Biochemist: The target is the substrate-binding protein of a LysR family transcriptional regulator from Actinomycetes, possibly just one domain of it. The binder is a nanobody, and both chains are numbered sequentially.

Target: MDDRGLDVSSVVWASEAVYLSIDPSRTTEPITVERLAERPLILPEARWGNADPTRRQLLERAQNAGVSLSPVVEVESPALALTLAARGVGDTVISLPLARSLGHLENLRWVSLDPPLPETFAFITRRDAHLSPATRVLMELATKHLGRLEVPPPR

Starting nanobody: EVQLQASGGGLVQAGGSLRLSCAASGSTSGIRAMAWYRQSPGKERELVAKSIYGITEYADSVKGRFTISNDAAKNTVDLQMNSLKPEDTAVYYCNAELYPPGARLDDDDDVWGQGTQVTVSS

A model of the two together, with the target as the first chain:
Amino acid sequence: MDDRGLDVSSVVWASEAVYLSIDPSRTTEPITVERLAERPLILPEARWGNADPTRRQLLERAQNAGVSLSPVVEVESPALALTLAARGVGDTVISLPLARSLGHLENLRWVSLDPPLPETFAFITRRDAHLSPATRVLMELATKHLGRLEVPPPR
Amino acid sequence: EVQLQASGGGLVQAGGSLRLSCAASGSTSGIRAMAWYRQSPGKERELVAKSIYGITEYADSVKGRFTISNDAAKNTVDLQMNSLKPEDTAVYYCNAELYPPGARLDDDDDVWGQGTQVTVSS
């Protein structure tokens, strides 16, 4: 942490990436990458290499397992992938907090990967920087938008 | 079906410690995450700590003082609360996020335990 100029914040939120499908028979148990390779996948583009950490981690796991993930559709964003999955075009893997924040999708069902694909997020700031009030509000909004943090329990 | 039983609350002086315990029973293989929330009078219930797959998350107000830990073999999640302040006075609730087969993305699958009172005197 002390490398002369950068600080990494504590974990802002923790969750996981999950497999999503409209087909209930495909979401009865956590899914391995071997079984995922047999699904009609919709994935966000990886045109810029490291653009999507979820896709990168998924592909690394597949490579380590000796399987190839060949998406039937590549799209520009997780939001479009989720929309196409909800319409039955295929299945997808999306961060759970992001999937929930992108909309109310009654017919999509989900399971964890096997093993799980955990995700954590933290902010990286310059050690000497004074965070403006606007920057602090933006960090708070990002945290609340992506997670179930501070969600009131049902009454 | 999953049921949660919370215990360990009580009265403690500021600077003291308490350990809360939550035991899950029933069809516990579907539990994805376990968490502690708290609610003070007149306020909304807030997340205190959450554990998912060995990754932990804490509210800013308790970081460094509280520790969540789970024992998957015993289906328990504990909250060790150190350096307690009067502001920590609240009813504490255990929560489990479930993953039943066929869960919909918009399902409300949480299970809640009964609250346990923690009171920190000055």

What does the site look like?

Structural biologist: It includes the target's strand around W13 and A14, the acidic E16, and a largely nonpolar patch around L20, L108 and W110. The nanobody's CDR2 lies along that strand, CDR1 reaches E16, and CDR3 covers the patch. All structures and outcomes here are computed, not measured.

Biochemist: What does T56G/E57D do in CDR2?

Structural biologist: Predicted binding is reduced, and no reliable pose emerges. Binder T56 only grazes target V11, but E57 rests on target W13 and hydrogen-bonds to the A14 backbone. Aspartate may be too short for that, or glycine may loosen the loop.

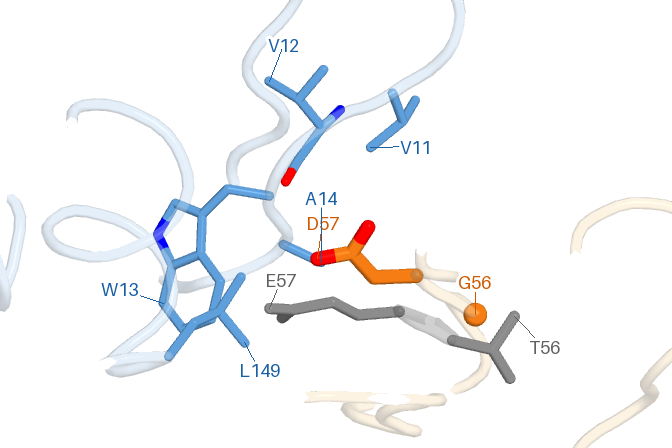
T56G/E57D near target V11, W13 and A14, with old side chains gray, new ones orange and target residues blue. The close-ups each come from a single predicted structure, whose polar contacts are dashed; the description keeps to bonds found in a majority of the models.

Biochemist: And Y53F/A103G, in CDR2 and CDR3?

Structural biologist: That comes out ahead in the prediction and becomes the best design so far. Lacking the hydroxyl, binder F53 still lies against target E16 and P116 and adds P118, a suitably nonpolar partner. Binder G103 keeps the backbone hydrogen bond to target W110. The pose shifts and binder I52 and I55 lose some packing, so the cause of the gain is uncertain.

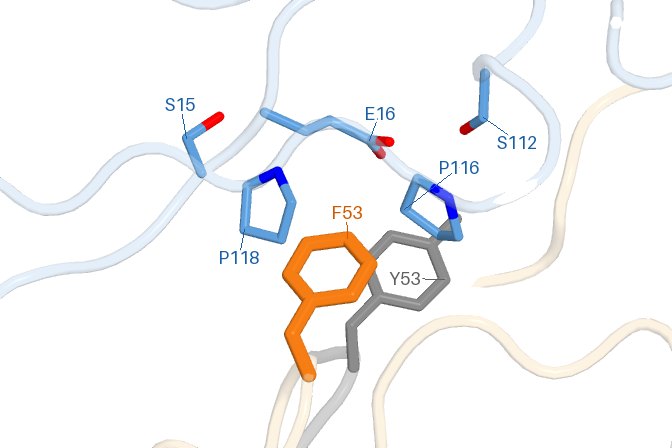
Y53F beside target E16, P116 and P118.

Biochemist: What about G102K/L105V in CDR3?

Structural biologist: Predicted binding is much weaker, with no dependable pose. Binder G102 makes backbone hydrogen bonds to target T27 and R109, while binder L105 nestles among target L20, A99, L108 and W110. Valine may not reach into that hollow, and lysine may be unwelcome near the arginine.

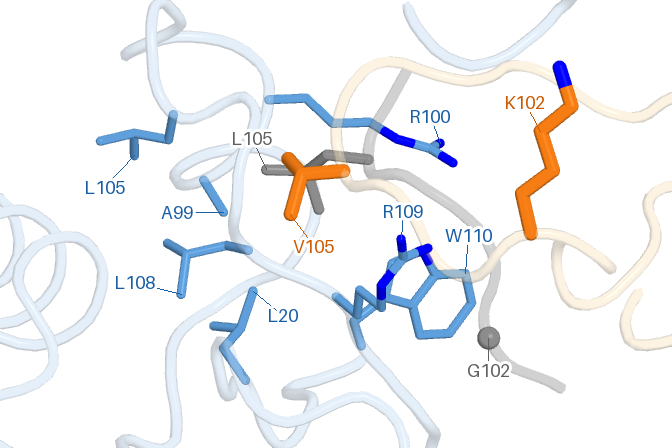
G102K/L105V with target L20, A99, L108, R109 and W110.

Biochemist: How does E57I/G103W/L105W fare?

Structural biologist: The modelled interface improves greatly, making this the best design so far. Binder I57 gives up glutamate's hydrogen bond but lies along target V11 through A14. Binder W103 keeps the backbone bond and adds packing against target P30, W110 and V111. Binder W105 occupies the hollow, reaches target L96 and hydrogen-bonds to the L108 backbone.

Burying more nonpolar surface probably helps, though the swaps share the credit. The pose also shifts: binder G102 loses its hydrogen bonds, and framework E44 gains a salt bridge to target R148.

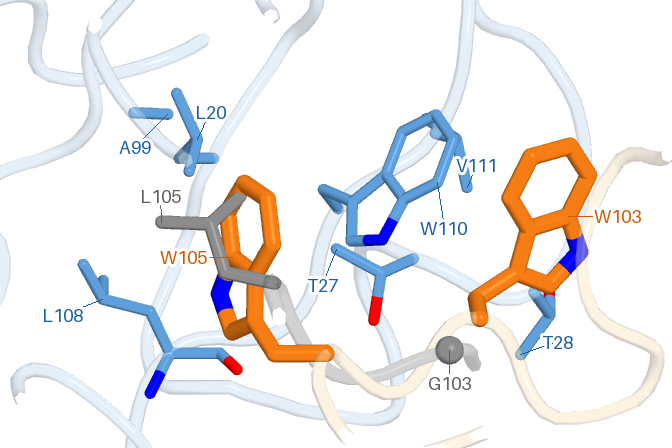
G103W/L105W among target L20, A99, L108, W110 and V111.

Biochemist: What happens with R32H/F53K, in CDR1 and CDR2?

Structural biologist: It falls far behind in the prediction, without a convincing pose. Binder R32 forms salt bridges with target E16 and E150 and a hydrogen bond with S15. Histidine is shorter and mostly neutral, so it probably cannot do the same. Lysine also removes the ring lying against the target's prolines.

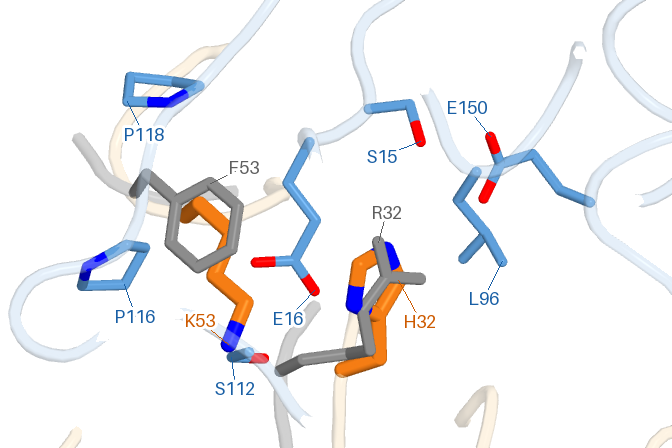
R32H/F53K near target S15, E16, P116, P118 and E150.

Biochemist: And R32P/F53Y/I57V?

Structural biologist: This is predicted to weaken binding sharply, and the pose is uncertain. Proline cannot form the arginine's salt bridges, and valine offers the target strand less surface. Tyrosine at binder position 53 is tolerated in the starting design, so I suspect the other swaps more.

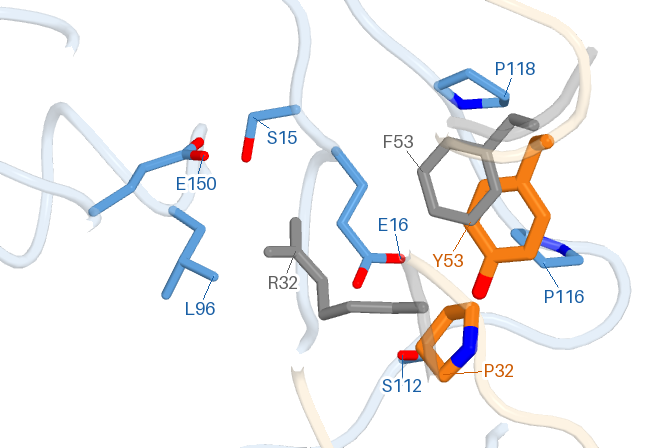
R32P/F53Y near target E16, P116, P118 and E150.

Biochemist: What does Y99M/R104G do in CDR3?

Structural biologist: The modelled interface deteriorates badly. Binder Y99 hydrogen-bonds to target E16 and packs against E16, W110 and S112, whereas methionine just brushes S112. Binder G104 trades packing on target R109 for a backbone bond to W110. It also removes a likely repulsion between the two arginines, but any relief seems outweighed.

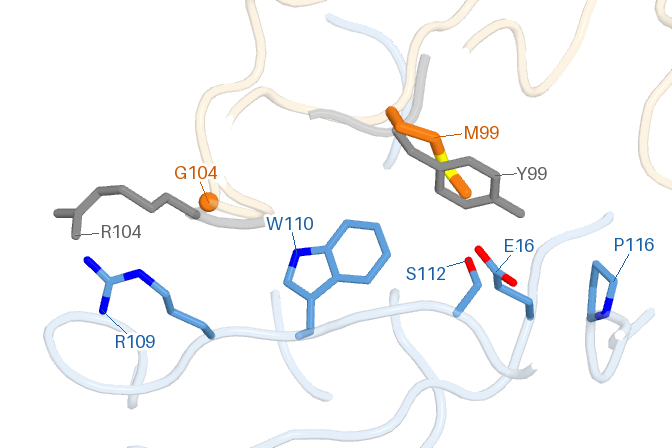
Y99M/R104G with target E16, R109, W110 and S112.

Biochemist: How about F53T/I55Q?

Structural biologist: Predicted binding is greatly reduced, leaving no trustworthy pose. Binder F53 covers target P116 and P118, and binder I55 touches target A14 and T120. Polar replacements plausibly suit these surfaces less well.

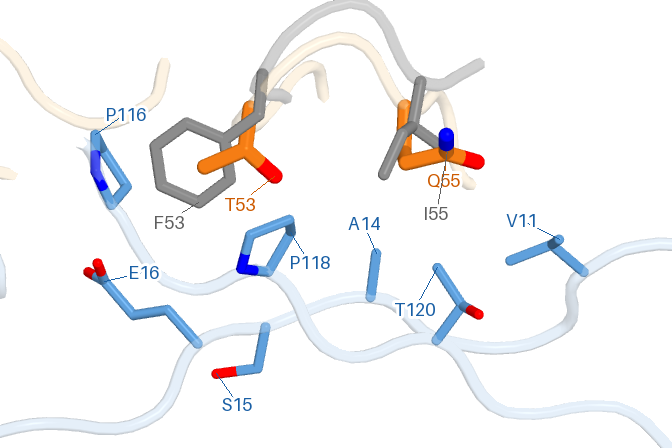
F53T/I55Q near target A14, P116, P118 and T120.

Biochemist: And K50F/Y99K?

Structural biologist: The variant comes out far behind in the prediction and has no well-defined pose. Binder K50, in CDR2, lies against target W13 and donates a hydrogen bond to the A14 backbone, which phenylalanine's side chain cannot do. Lysine at binder position 99 might pair with target E16, but it lacks the ring that meets W110.

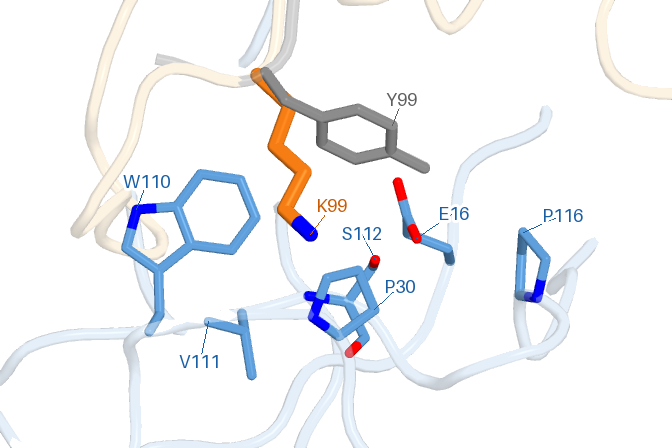
Y99K, laid onto the earlier design's pose, near target E16, W110 and S112.

Biochemist: What follows from I57E/W103Q/W105L?

Structural biologist: Much weaker predicted binding. Binder E57 regains its bond to the target A14 backbone but loses the packing on V11, V12 and A14. Binder Q103 keeps only the backbone bond to target W110, and binder L105 falls short of target L96. Hydrogen bonds return at binder G102, yet apparently cannot replace the lost packing.

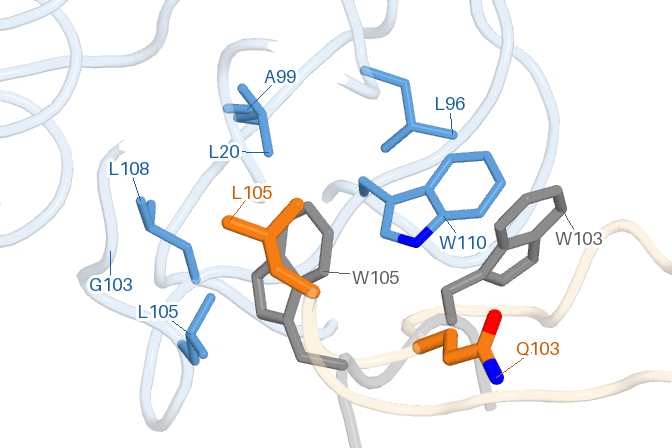
W103Q/W105L with target L20, L96, A99, L108 and W110.

Biochemist: And W103L/R104K?

Structural biologist: The modelled interface deteriorates considerably. Binder L103 only skims target L108, R109 and W110, losing the backbone bond and the packing on P30 and V111. Binder K104 leaves target R109 and scarcely meets E106. Keeping one residue nonpolar and the other positive is not enough, which suggests shape matters here.

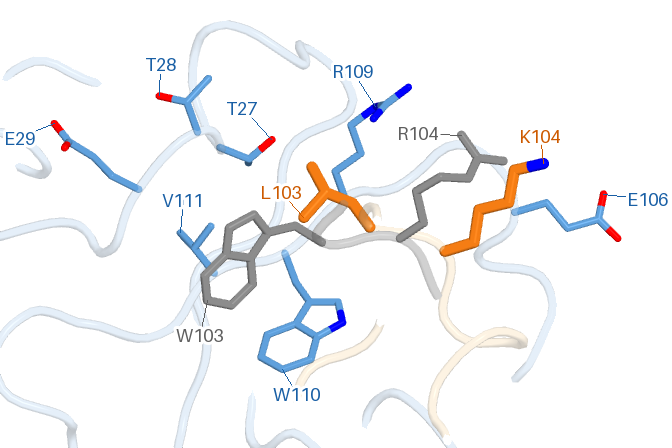
W103L/R104K near target E106, R109, W110 and V111.

Biochemist: What about E97D/P100F in CDR3?

Structural biologist: Predicted binding is far weaker. Binder E97 touches target V151, albeit near the like-charged E150, and binder P100 rests on target W110. Neither replacement keeps a steady contact, and binder Y99 loses its hold on target E16. The proline may help shape the loop.

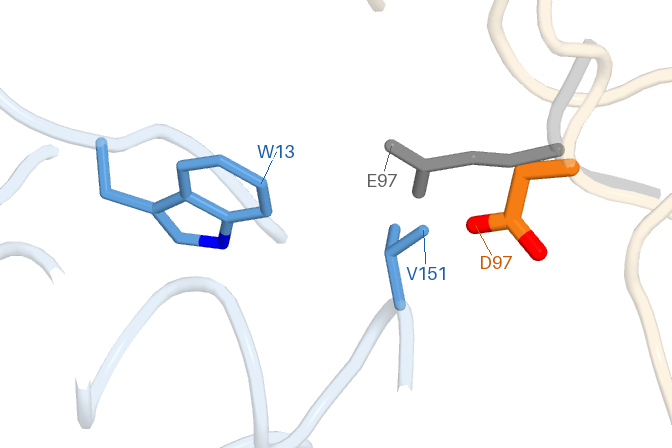
E97D with target W13 and V151.

Biochemist: How does W103Q/W105L do with binder I57 retained?

Structural biologist: It comes out behind in the prediction. Binder Q103 touches target W110 but not P30 or V111, and binder L105 again misses target L96. The deficit is smaller than when I57E accompanies these swaps, which supports isoleucine there, as well as the tryptophans as a pair.

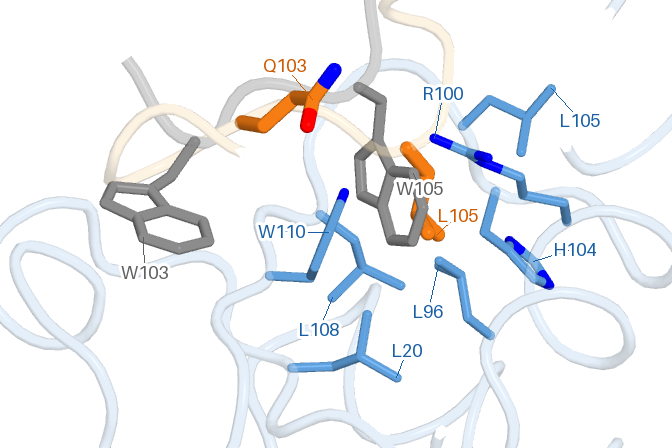
W103Q/W105L with target L20, L96, R100, L108 and W110.

Biochemist: And R32D/F53Y/R104I?

Structural biologist: It is predicted to weaken binding severely, with no credible pose. Aspartate at binder position 32 would bring negative charge toward target E16 and E150, a likely repulsion. The other swaps alter side chains touching the target's prolines and R109, and may contribute.

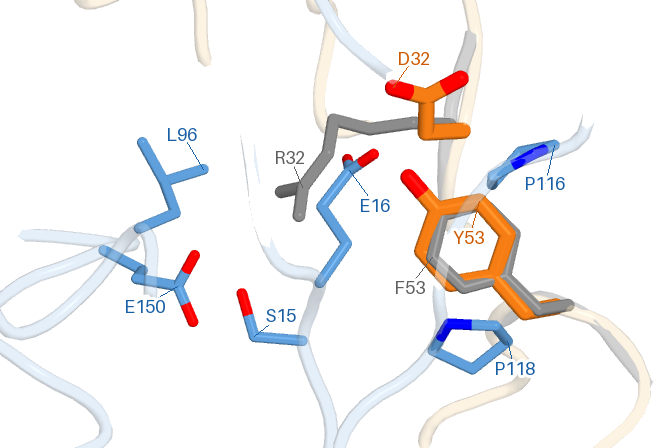
R32D/F53Y, laid onto the earlier design's pose, near target E16, P116, P118 and E150.

Biochemist: What does R32N/I57A give?

Structural biologist: Greatly reduced predicted binding and no settled pose. Asparagine can hydrogen-bond but has no charge to offer the target's glutamates, and alanine would cover little of the strand around target W13. Either loss could be responsible.

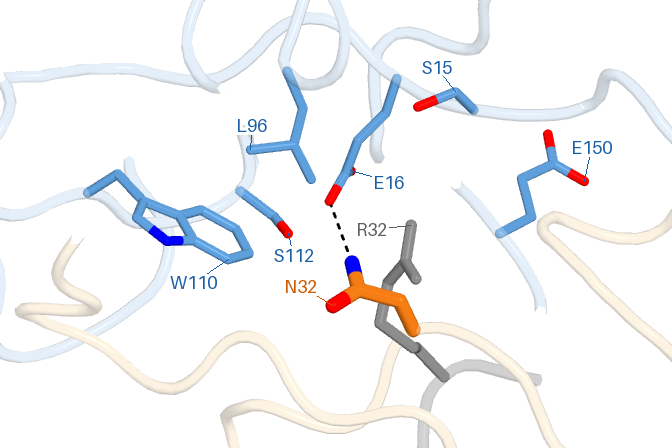
R32N near target S15, E16 and E150.

Biochemist: How about D109G/D110T, toward the end of CDR3?

Structural biologist: Predicted binding is improved, and this becomes the best design so far. Binder T110 packs against target V151, which the aspartate only grazes. Binder G109 gives up a salt bridge with target R100 and has no steady contact, so the contacts explain the gain only partly. Shedding negative charge near target E150 might help.

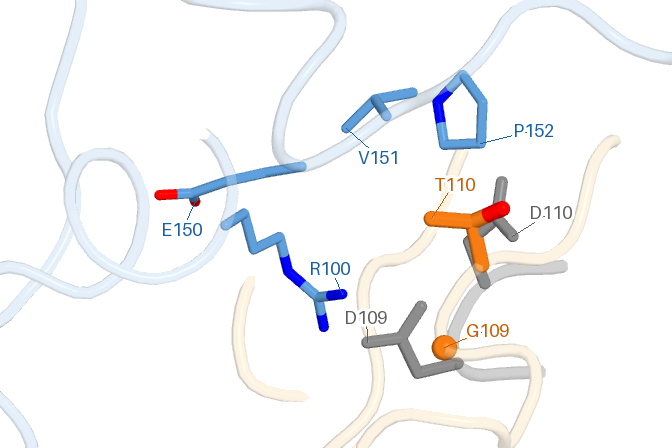
D109G/D110T near target R100, E150, V151 and P152.

Biochemist: And F53K/P100Q/W103M?

Structural biologist: The modelled interface deteriorates markedly. Binder K53 retains only target P116, and binder Q100 hardly reaches target W110. Binder M103 touches W110 but loses the backbone bond and the packing on target P30 and V111. Flexible chains seem poor substitutes for these rings.

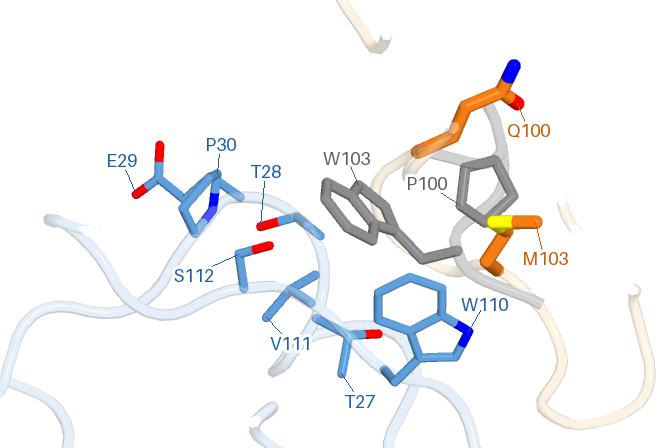
P100Q/W103M with target P30, W110 and V111.

Biochemist: Which design is best overall?

Structural biologist: The one carrying Y53F/E57I/A103W/L105W/D109G/D110T. Its interface is confidently modelled, and its predicted binding is much stronger than the starting design's.

Final nanobody: EVQLQASGGGLVQAGGSLRLSCAASGSTSGIRAMAWYRQSPGKERELVAKSIFGITIYADSVKGRFTISNDAAKNTVDLQMNSLKPEDTAVYYCNAELYPPGWRWDDDGTVWGQGTQVTVSS

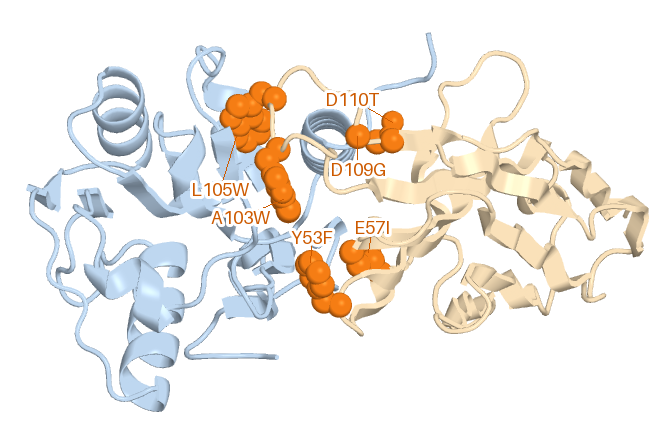
The final complex, with the target pale blue, the binder pale orange and side chains that differ from the start as orange spheres.

Biochemist: So what does this target want from a binder?

Structural biologist: The predictions favor broad nonpolar packing, backed by a few polar anchors. In CDR3, that means tryptophans at 103 and 105 around target W110, with Y99 and P100 alongside. In CDR2, it means isoleucine at 57 along the target's W13 strand, phenylalanine at 53 against its prolines, and I55 retained. The anchors are binder R32, bridging target E16 and E150, binder K50 at the target's A14 backbone, and binder Y99 at target E16. Glycine and threonine are favored over the aspartate pair at binder positions 109 and 110.

The predictions disfavor removing the positive charge at binder position 32, replacing the binder's rings with smaller or flexible side chains, and making its CDR2 packing residues polar. Since every variant combines swaps, these preferences are firmer for groups of positions than for any one alone.